Substitutions in a minibinder against a DUF6876 protein

The starting design is an 87-residue minibinder, and its target is a DUF6876 domain-containing protein from Hyphomicrobiales, possibly one domain of the full protein.

Target: MTTRKKLNPAIMAQFTGSETFYRYGLAGDILFTEGVKYVADIAGAYWLLDIICIANVYEPKVRAEEFQLWVLCVGDNATSIVTCDDGNGNIVYEQVLNFTDFPEPGIRLYFCNGTILLPSEY

Starting design: RRRRRRLEEARKRGKKVKYVPGEDFNEERLASSFSTVKHFAERLYHSGDPESKELAMELLEDFLDFLEENGLEEEYNKIAEYMRKLQ

The predicted pose of the binder on its target:
């Protein structure tokens, strides 16, 4: 886990679509984009992908939503929360984390069509 | 069935799909993946309804299959022992 690197906003802004998709086979055949791979590699955030993937297979309220907004909120006291909503503010999953080294203020990810992607790649 | 459909949809769109083999399941990644699997299994198993308990066991069994497919015997044994303790 590489907690010293920060996500570069200029690099983040370049992810506007994806030609290559990556498969993460822990819980099903969920895919993720080039932008999400950048985030996972730089922020050491494959654990966040694990949460999204497992929830999509084993949490019925998450599985039921074709479009999902996943939000990681990171506070300055290391307290953080991961939420999933249906894109309309209706929360279907919530997990409080005791600690994360993910950079403040966190990140927003979309899930749709079996794929985790950045909002800019939507 | 869901896995097969998703792969078929990616092939139909002509998009490149790369598998990231082993990175989730090497020693450095296993502690995180194990913790996440355990979190969901505990949440489901102790939810109080039989369907959620079945989902918890399915999750653990699927993870065991994954560990076996990737030759991760030590982690397989840890999960198997955890499953025995739940019952």
């Amino acid at each position: 886990m590489t907690t010293r690197k920060k996500l570069n906003p200029a690099i983040m802004a370049q992810f506007t679509g994806s030609e290559t998709f990556y498969r993460y086979g822990l819980a099903g055949d969920i895919l993720f984009t080039e932008g999400v791979k950048y985030v996972a590699d730089i922020a050491g955030a494959y654990w966040l992908l694990d949460i999204i993937c497992i929830a999509n297979v084993y949490e019925p309220k998450v599985r039921a939503e074709e479009f999902q907004l996943w939000v990681l909120c990171v506070g300055d006291n290391a307290t953080s929360i991961v939420t999933c909503d249906d894109g309309n503010g209706n929360i279907v999953y919530e997990q409080v984390l005791n600690f994360t080294d993910f950079p403040e203020p966190g990140i927003r990810l979309y899930f749709c069509n079996g794929t985790i992607l950045l909002p800019s790649e939507y | 069935r869901r896995r097969r459909r998703r792969l078929e949809e990616a092939r139909k769109r002509g998009k490149k799909v790369k598998y990231v083999p082993g990175e989730d399941f090497n020693e450095e990644r296993l502690a995180s993946s194990f913790s996440t699997v355990k979190h969901f299994a505990e949440r489901l198993y102790h939810s109080g309804d039989p369907e959620s308990k079945e989902l918890a066991m399915e999750l653990l069994e699927d993870f065991l299959d994954f560990l076996e497919e990737n030759g991760l015997e030590e982690e397989y044994n840890k999960i198997a022992e955890y499953m025995r303790k739940l019952q």

All structures and binding outcomes here are computed predictions, and none has been measured.

The binder's strand and the loop after it run along target F21 to R23, making backbone hydrogen bonds through K16, K18 and V20. Its second helix lies against the target helix bearing D50, I51 and I54, with binder F40 among the nonpolar side chains and binder R43 in a salt bridge with target E59. Its third helix covers target L26, Y58 and P60. Each mutant is compared with the reference, the best design so far, which is initially the starting design.

F25M, in a binder loop, is neither favored nor disfavored by the calculation. The phenylalanine has no stable contact with the target, and the methionine only grazes target Y24, so there is little interface to gain or lose.

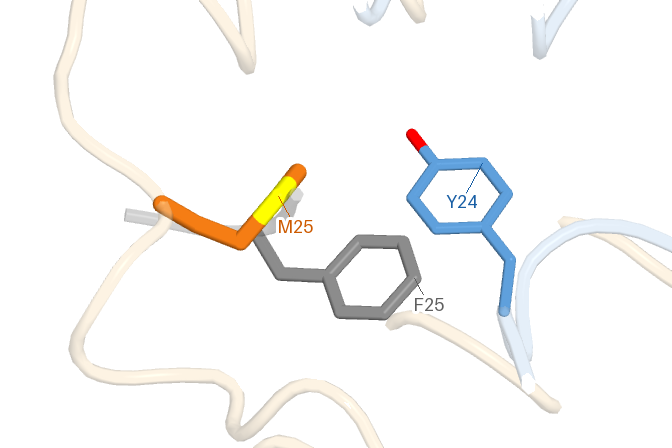
F25M near target Y24, with the old binder overlaid on the new pose, the old side chain gray, the new one orange and target residues blue. Throughout, dashed lines are the polar contacts of just the one model drawn; the discussion ignores those that don't recur across predictions.

R3Y, in the first helix, leaves the prediction about level. Neither side chain engages the target consistently, and the loss of binder K15's contact with target F21 has no evident cost.

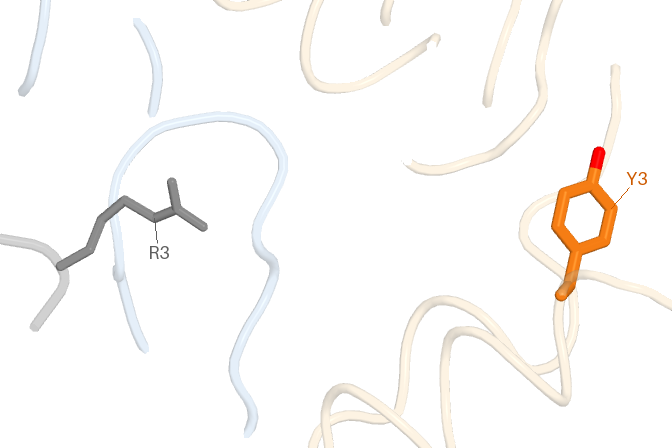
R3Y with the old binder overlaid on the new pose and no target residue close enough to draw.

H39Y, in the second helix, is favored by the calculation. The histidine hydrogen-bonds to target Y93 and rests against target Q95, while the tyrosine keeps only the Q95 contact. Elsewhere, binder R6 gains a hydrogen bond to the backbone of target D29, and binder R3 comes near the like-charged target R23. The larger ring may cover the target strand better, but the contacts do not clearly explain the gain. The H39Y mutant becomes the reference.

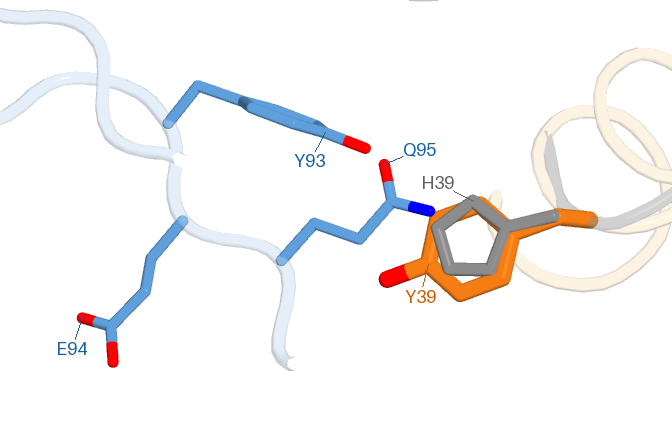
H39Y beside target Y93, E94 and Q95.

R3N makes no appreciable difference to the calculation. In this reference, binder R3 forms a salt bridge with target D29 while sitting near target R23. The asparagine instead hydrogen-bonds to the backbone of target E121, the pose shifts, and binder R6 leaves target D29 and G114. Losing an attraction and a repulsion together may roughly balance out.

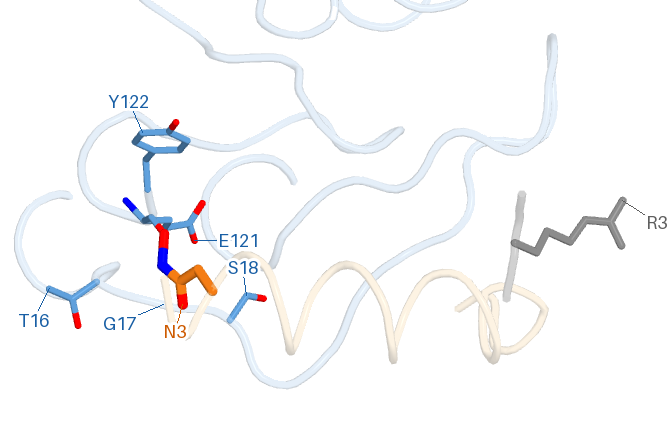
R3N near target T16, G17, S18, E121 and Y122, with the old binder overlaid on the new pose.

The calculation is indifferent to the loop substitution E23D. The glutamate touches target Y46, whereas the aspartate, one carbon shorter, holds no lasting contact. Binder F66 gains target G25, and binder R3 and R6 lose their polar links to target D29, which suggests that those links are dispensable.

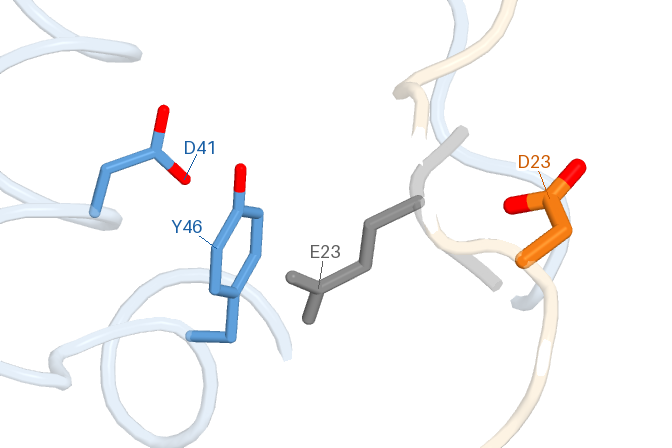
E23D near target D41 and Y46.

T36I, in the second helix, comes out about even. Threonine lies against target D50, I51 and I54, and isoleucine retains D50 and I51. The binder's links to target D29 drop away again, and its F66 gains target G25. Replacing the hydroxyl with more hydrocarbon brings no predicted benefit here.

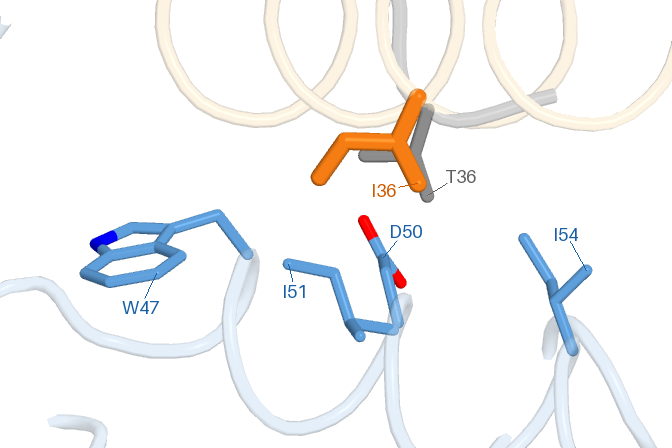
T36I among target W47, D50, I51 and I54.

R43E, further along that helix, is disfavored by the calculation. Arginine lies along target E59 and Y93 and forms a salt bridge with E59, but glutamate keeps neither partner. Among other shifts, binder L55 loses target P60. The likely cause is the charge reversal, which replaces an attraction to E59 with a repulsion.

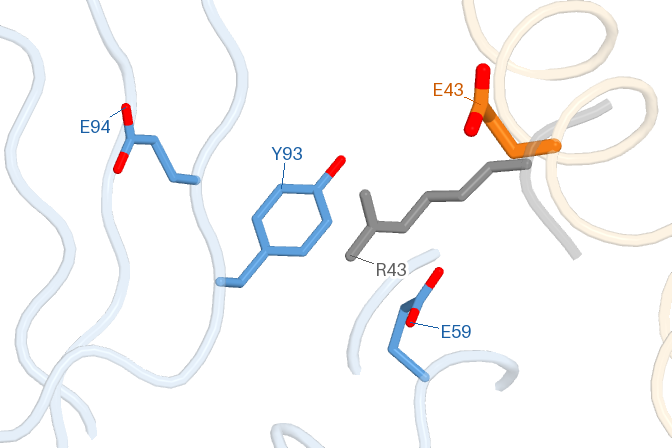
R43E near target E59, Y93 and E94.

L59W, in the third helix, is strongly disfavored. Leucine fits against target I54 and Y58, while with tryptophan the calculation cannot place the binder reliably. There are thus no new contacts to interpret, though a plausible inference is that the indole is too bulky for the space.

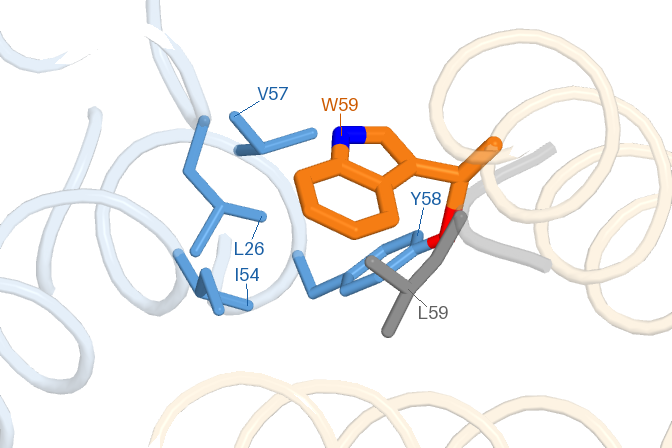
L59W with target L26, I54, V57 and Y58.

The calculation strongly favors S33L, in the second helix. Serine touches target L26 and hydrogen-bonds to target D50, whereas leucine simply rests against D50. Binder R3 also loses its salt bridge with target D29, and binder T36 its contact with target I54. These losses do not explain so large a gain. Leucine may bury more surface between the two chains, and its greater helix propensity may steady the binder. The reference now carries H39Y and S33L.

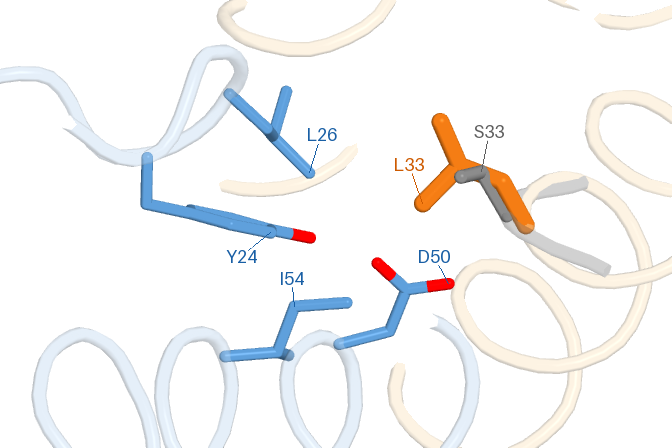
S33L among target Y24, L26, D50 and I54.

L55N, in the third helix, is favored. Leucine touches target P60, while asparagine lies against target Y58 and hydrogen-bonds to its backbone. Neighboring binder residues gain contacts too: R43 with target E59, E51 with target P60, and E58 with target Y58. A short amide appears to suit this spot, where a backbone group is available near the end of the target helix. L55N joins H39Y and S33L in the reference.

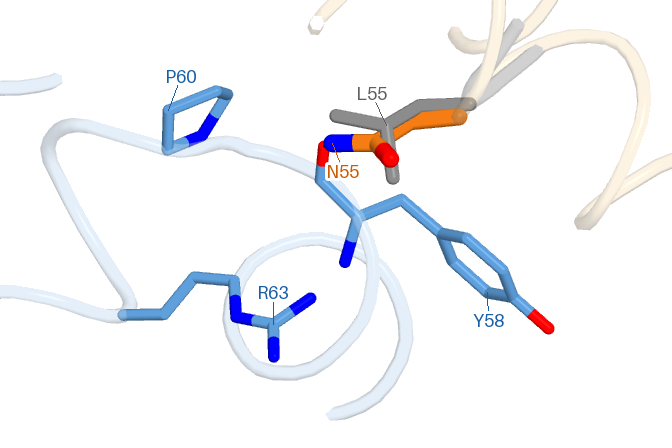
L55N beside target Y58, P60 and R63.

With R29M, in the second helix, the prediction hardly moves. Arginine hydrogen-bonds to target Y24 and lies against target Y46, and methionine preserves only the latter contact. A long, flexible side chain seems sufficient, with or without the charge.

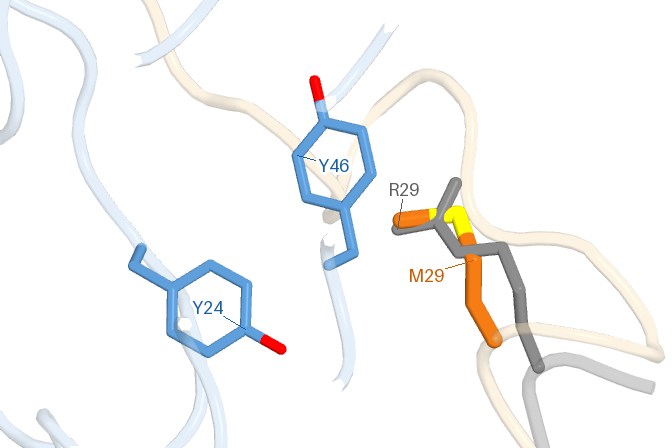
R29M near target Y24 and Y46.

Y19W, in the binder's strand, earns no preference either way. Tyrosine rests on target R23, but the pose shifts and tryptophan meets target L26, I54 and Y58, hydrogen-bonding to Y58. In exchange, binder V20 loses target Y22 and its backbone bond to target R23, and binder F66 loses target L26. The new contacts appear only to offset the old ones.

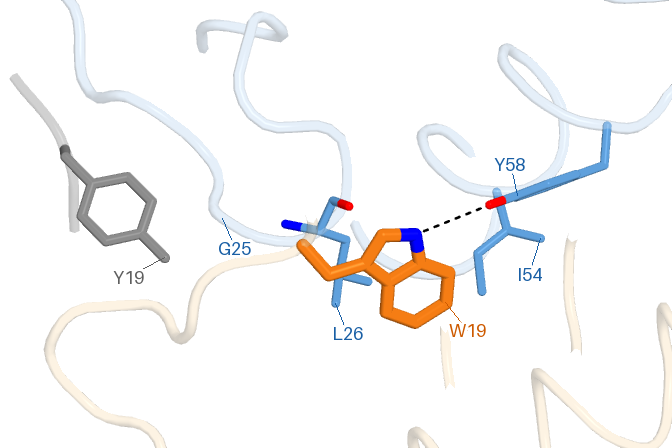
Y19W near target G25, L26, I54 and Y58, with the old binder overlaid on the new pose.

R2I, at the binder's N-terminus, is neutral in the calculation. Neither arginine nor isoleucine stays in contact with the target, consistent with a position outside the interface.

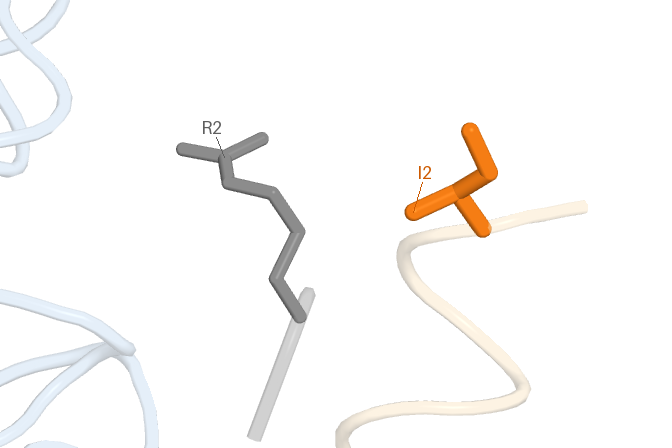
R2I with the old binder overlaid on the new pose and no target residue within drawing range.

L44N, in the second helix, is disfavored by the calculation. Leucine nestles against target Y58 and E59, and asparagine trades this for a hydrogen bond to E59. Binder E51 also loses target P60, and binder N55 no longer lies against target Y58. The same exchange that is favored at position 55 probably removes nonpolar support for this whole corner of the interface.

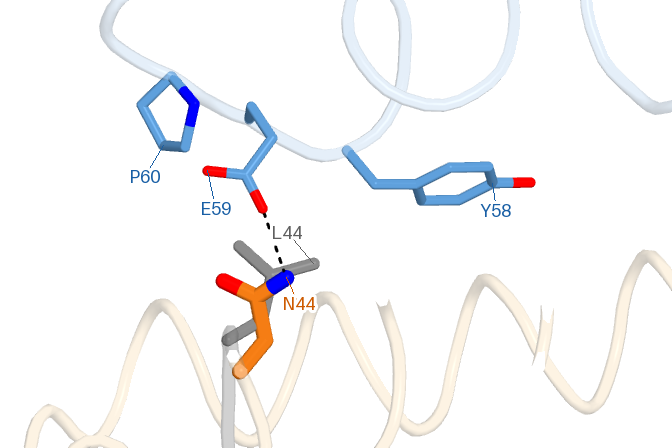
L44N beside target Y58, E59 and P60.

F25Y leaves the calculation without a preference. The added hydroxyl finds no regular partner on the target, and, as with methionine, this loop position seems to contribute little.

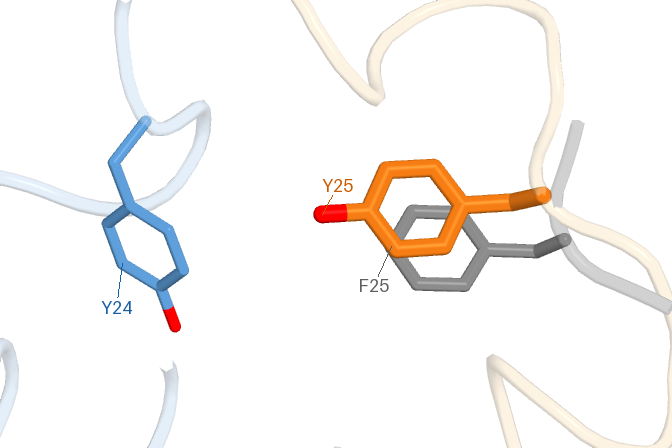
F25Y near target Y24.

K15E, in the loop before the binder's strand, fares about as well as the reference. Lysine touches target F21, and glutamate does not. Binder K16 loses its backbone bond to F21 and binder V20 loses target Y22, while binder Y19 gains target Y24. Unlike position 43, this site has no salt bridge to break, which may be why it tolerates charge reversal.

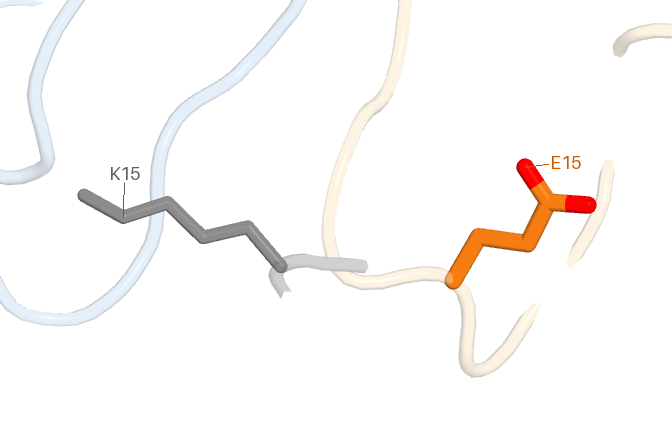
K15E with the old binder overlaid on the new pose and no target residue near enough to show.

V17A, within the strand, is neither favored nor disfavored. Valine only brushes target F21 and L31, and alanine has no persistent contact. Binder K16 again loses its backbone bond to F21, suggesting that this end of the pairing can loosen at little cost.

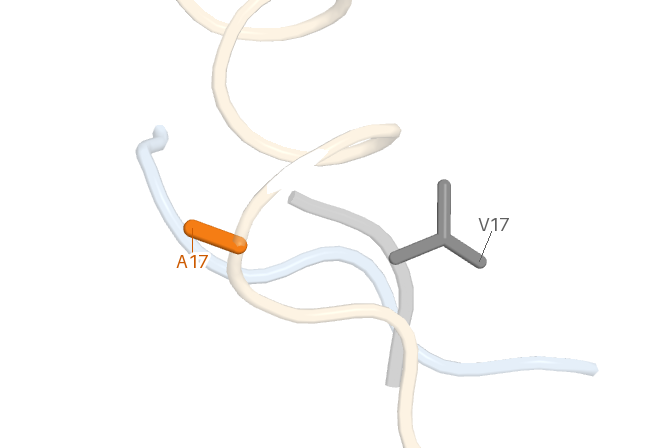
V17A with the old binder overlaid on the new pose and no target residue close enough to draw.

The best design overall carries S33L, H39Y and L55N. The calculation strongly favors it over the starting design and models its interface with confidence.

Final design: RRRRRRLEEARKRGKKVKYVPGEDFNEERLASLFSTVKYFAERLYHSGDPESKENAMELLEDFLDFLEENGLEEEYNKIAEYMRKLQ

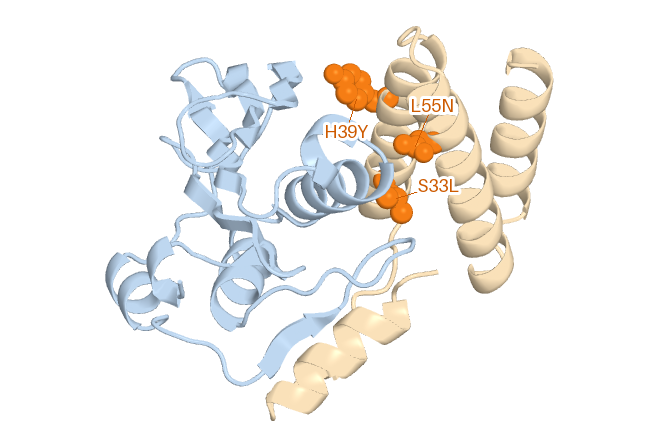
The final complex, with the target pale blue, the binder pale orange and the side chains that differ from the start as orange spheres.

For this target, the predictions favor a binder whose second and third helices fit closely around target D50 to P60. They prefer leucine to serine at binder position 33, against target D50, and tyrosine to histidine at 39, against target Q95. Position 43 does better with a positive side chain facing target E59, and 44 with a nonpolar one against target Y58 and E59. Position 55 benefits from a short amide that reaches the backbone of target Y58, while 59 suits leucine, against target I54 and Y58. Binder F40 in the nonpolar center and the backbone pairing with target F21 to R23 persist in the final model, although F40 is never varied and the pairing tolerates some loosening.

The predictions argue against a negative charge at binder position 43, a small polar side chain at 44 and, above all, a bulky ring at 59. The substitutions tried at the N-terminus, in the strand and loops, and at 29 and 36 matter little. An extra hydrogen bond is no guarantee of better predicted binding: the favored substitutions at 33 and 39 each give one up, and the disfavored one at 44 adds one.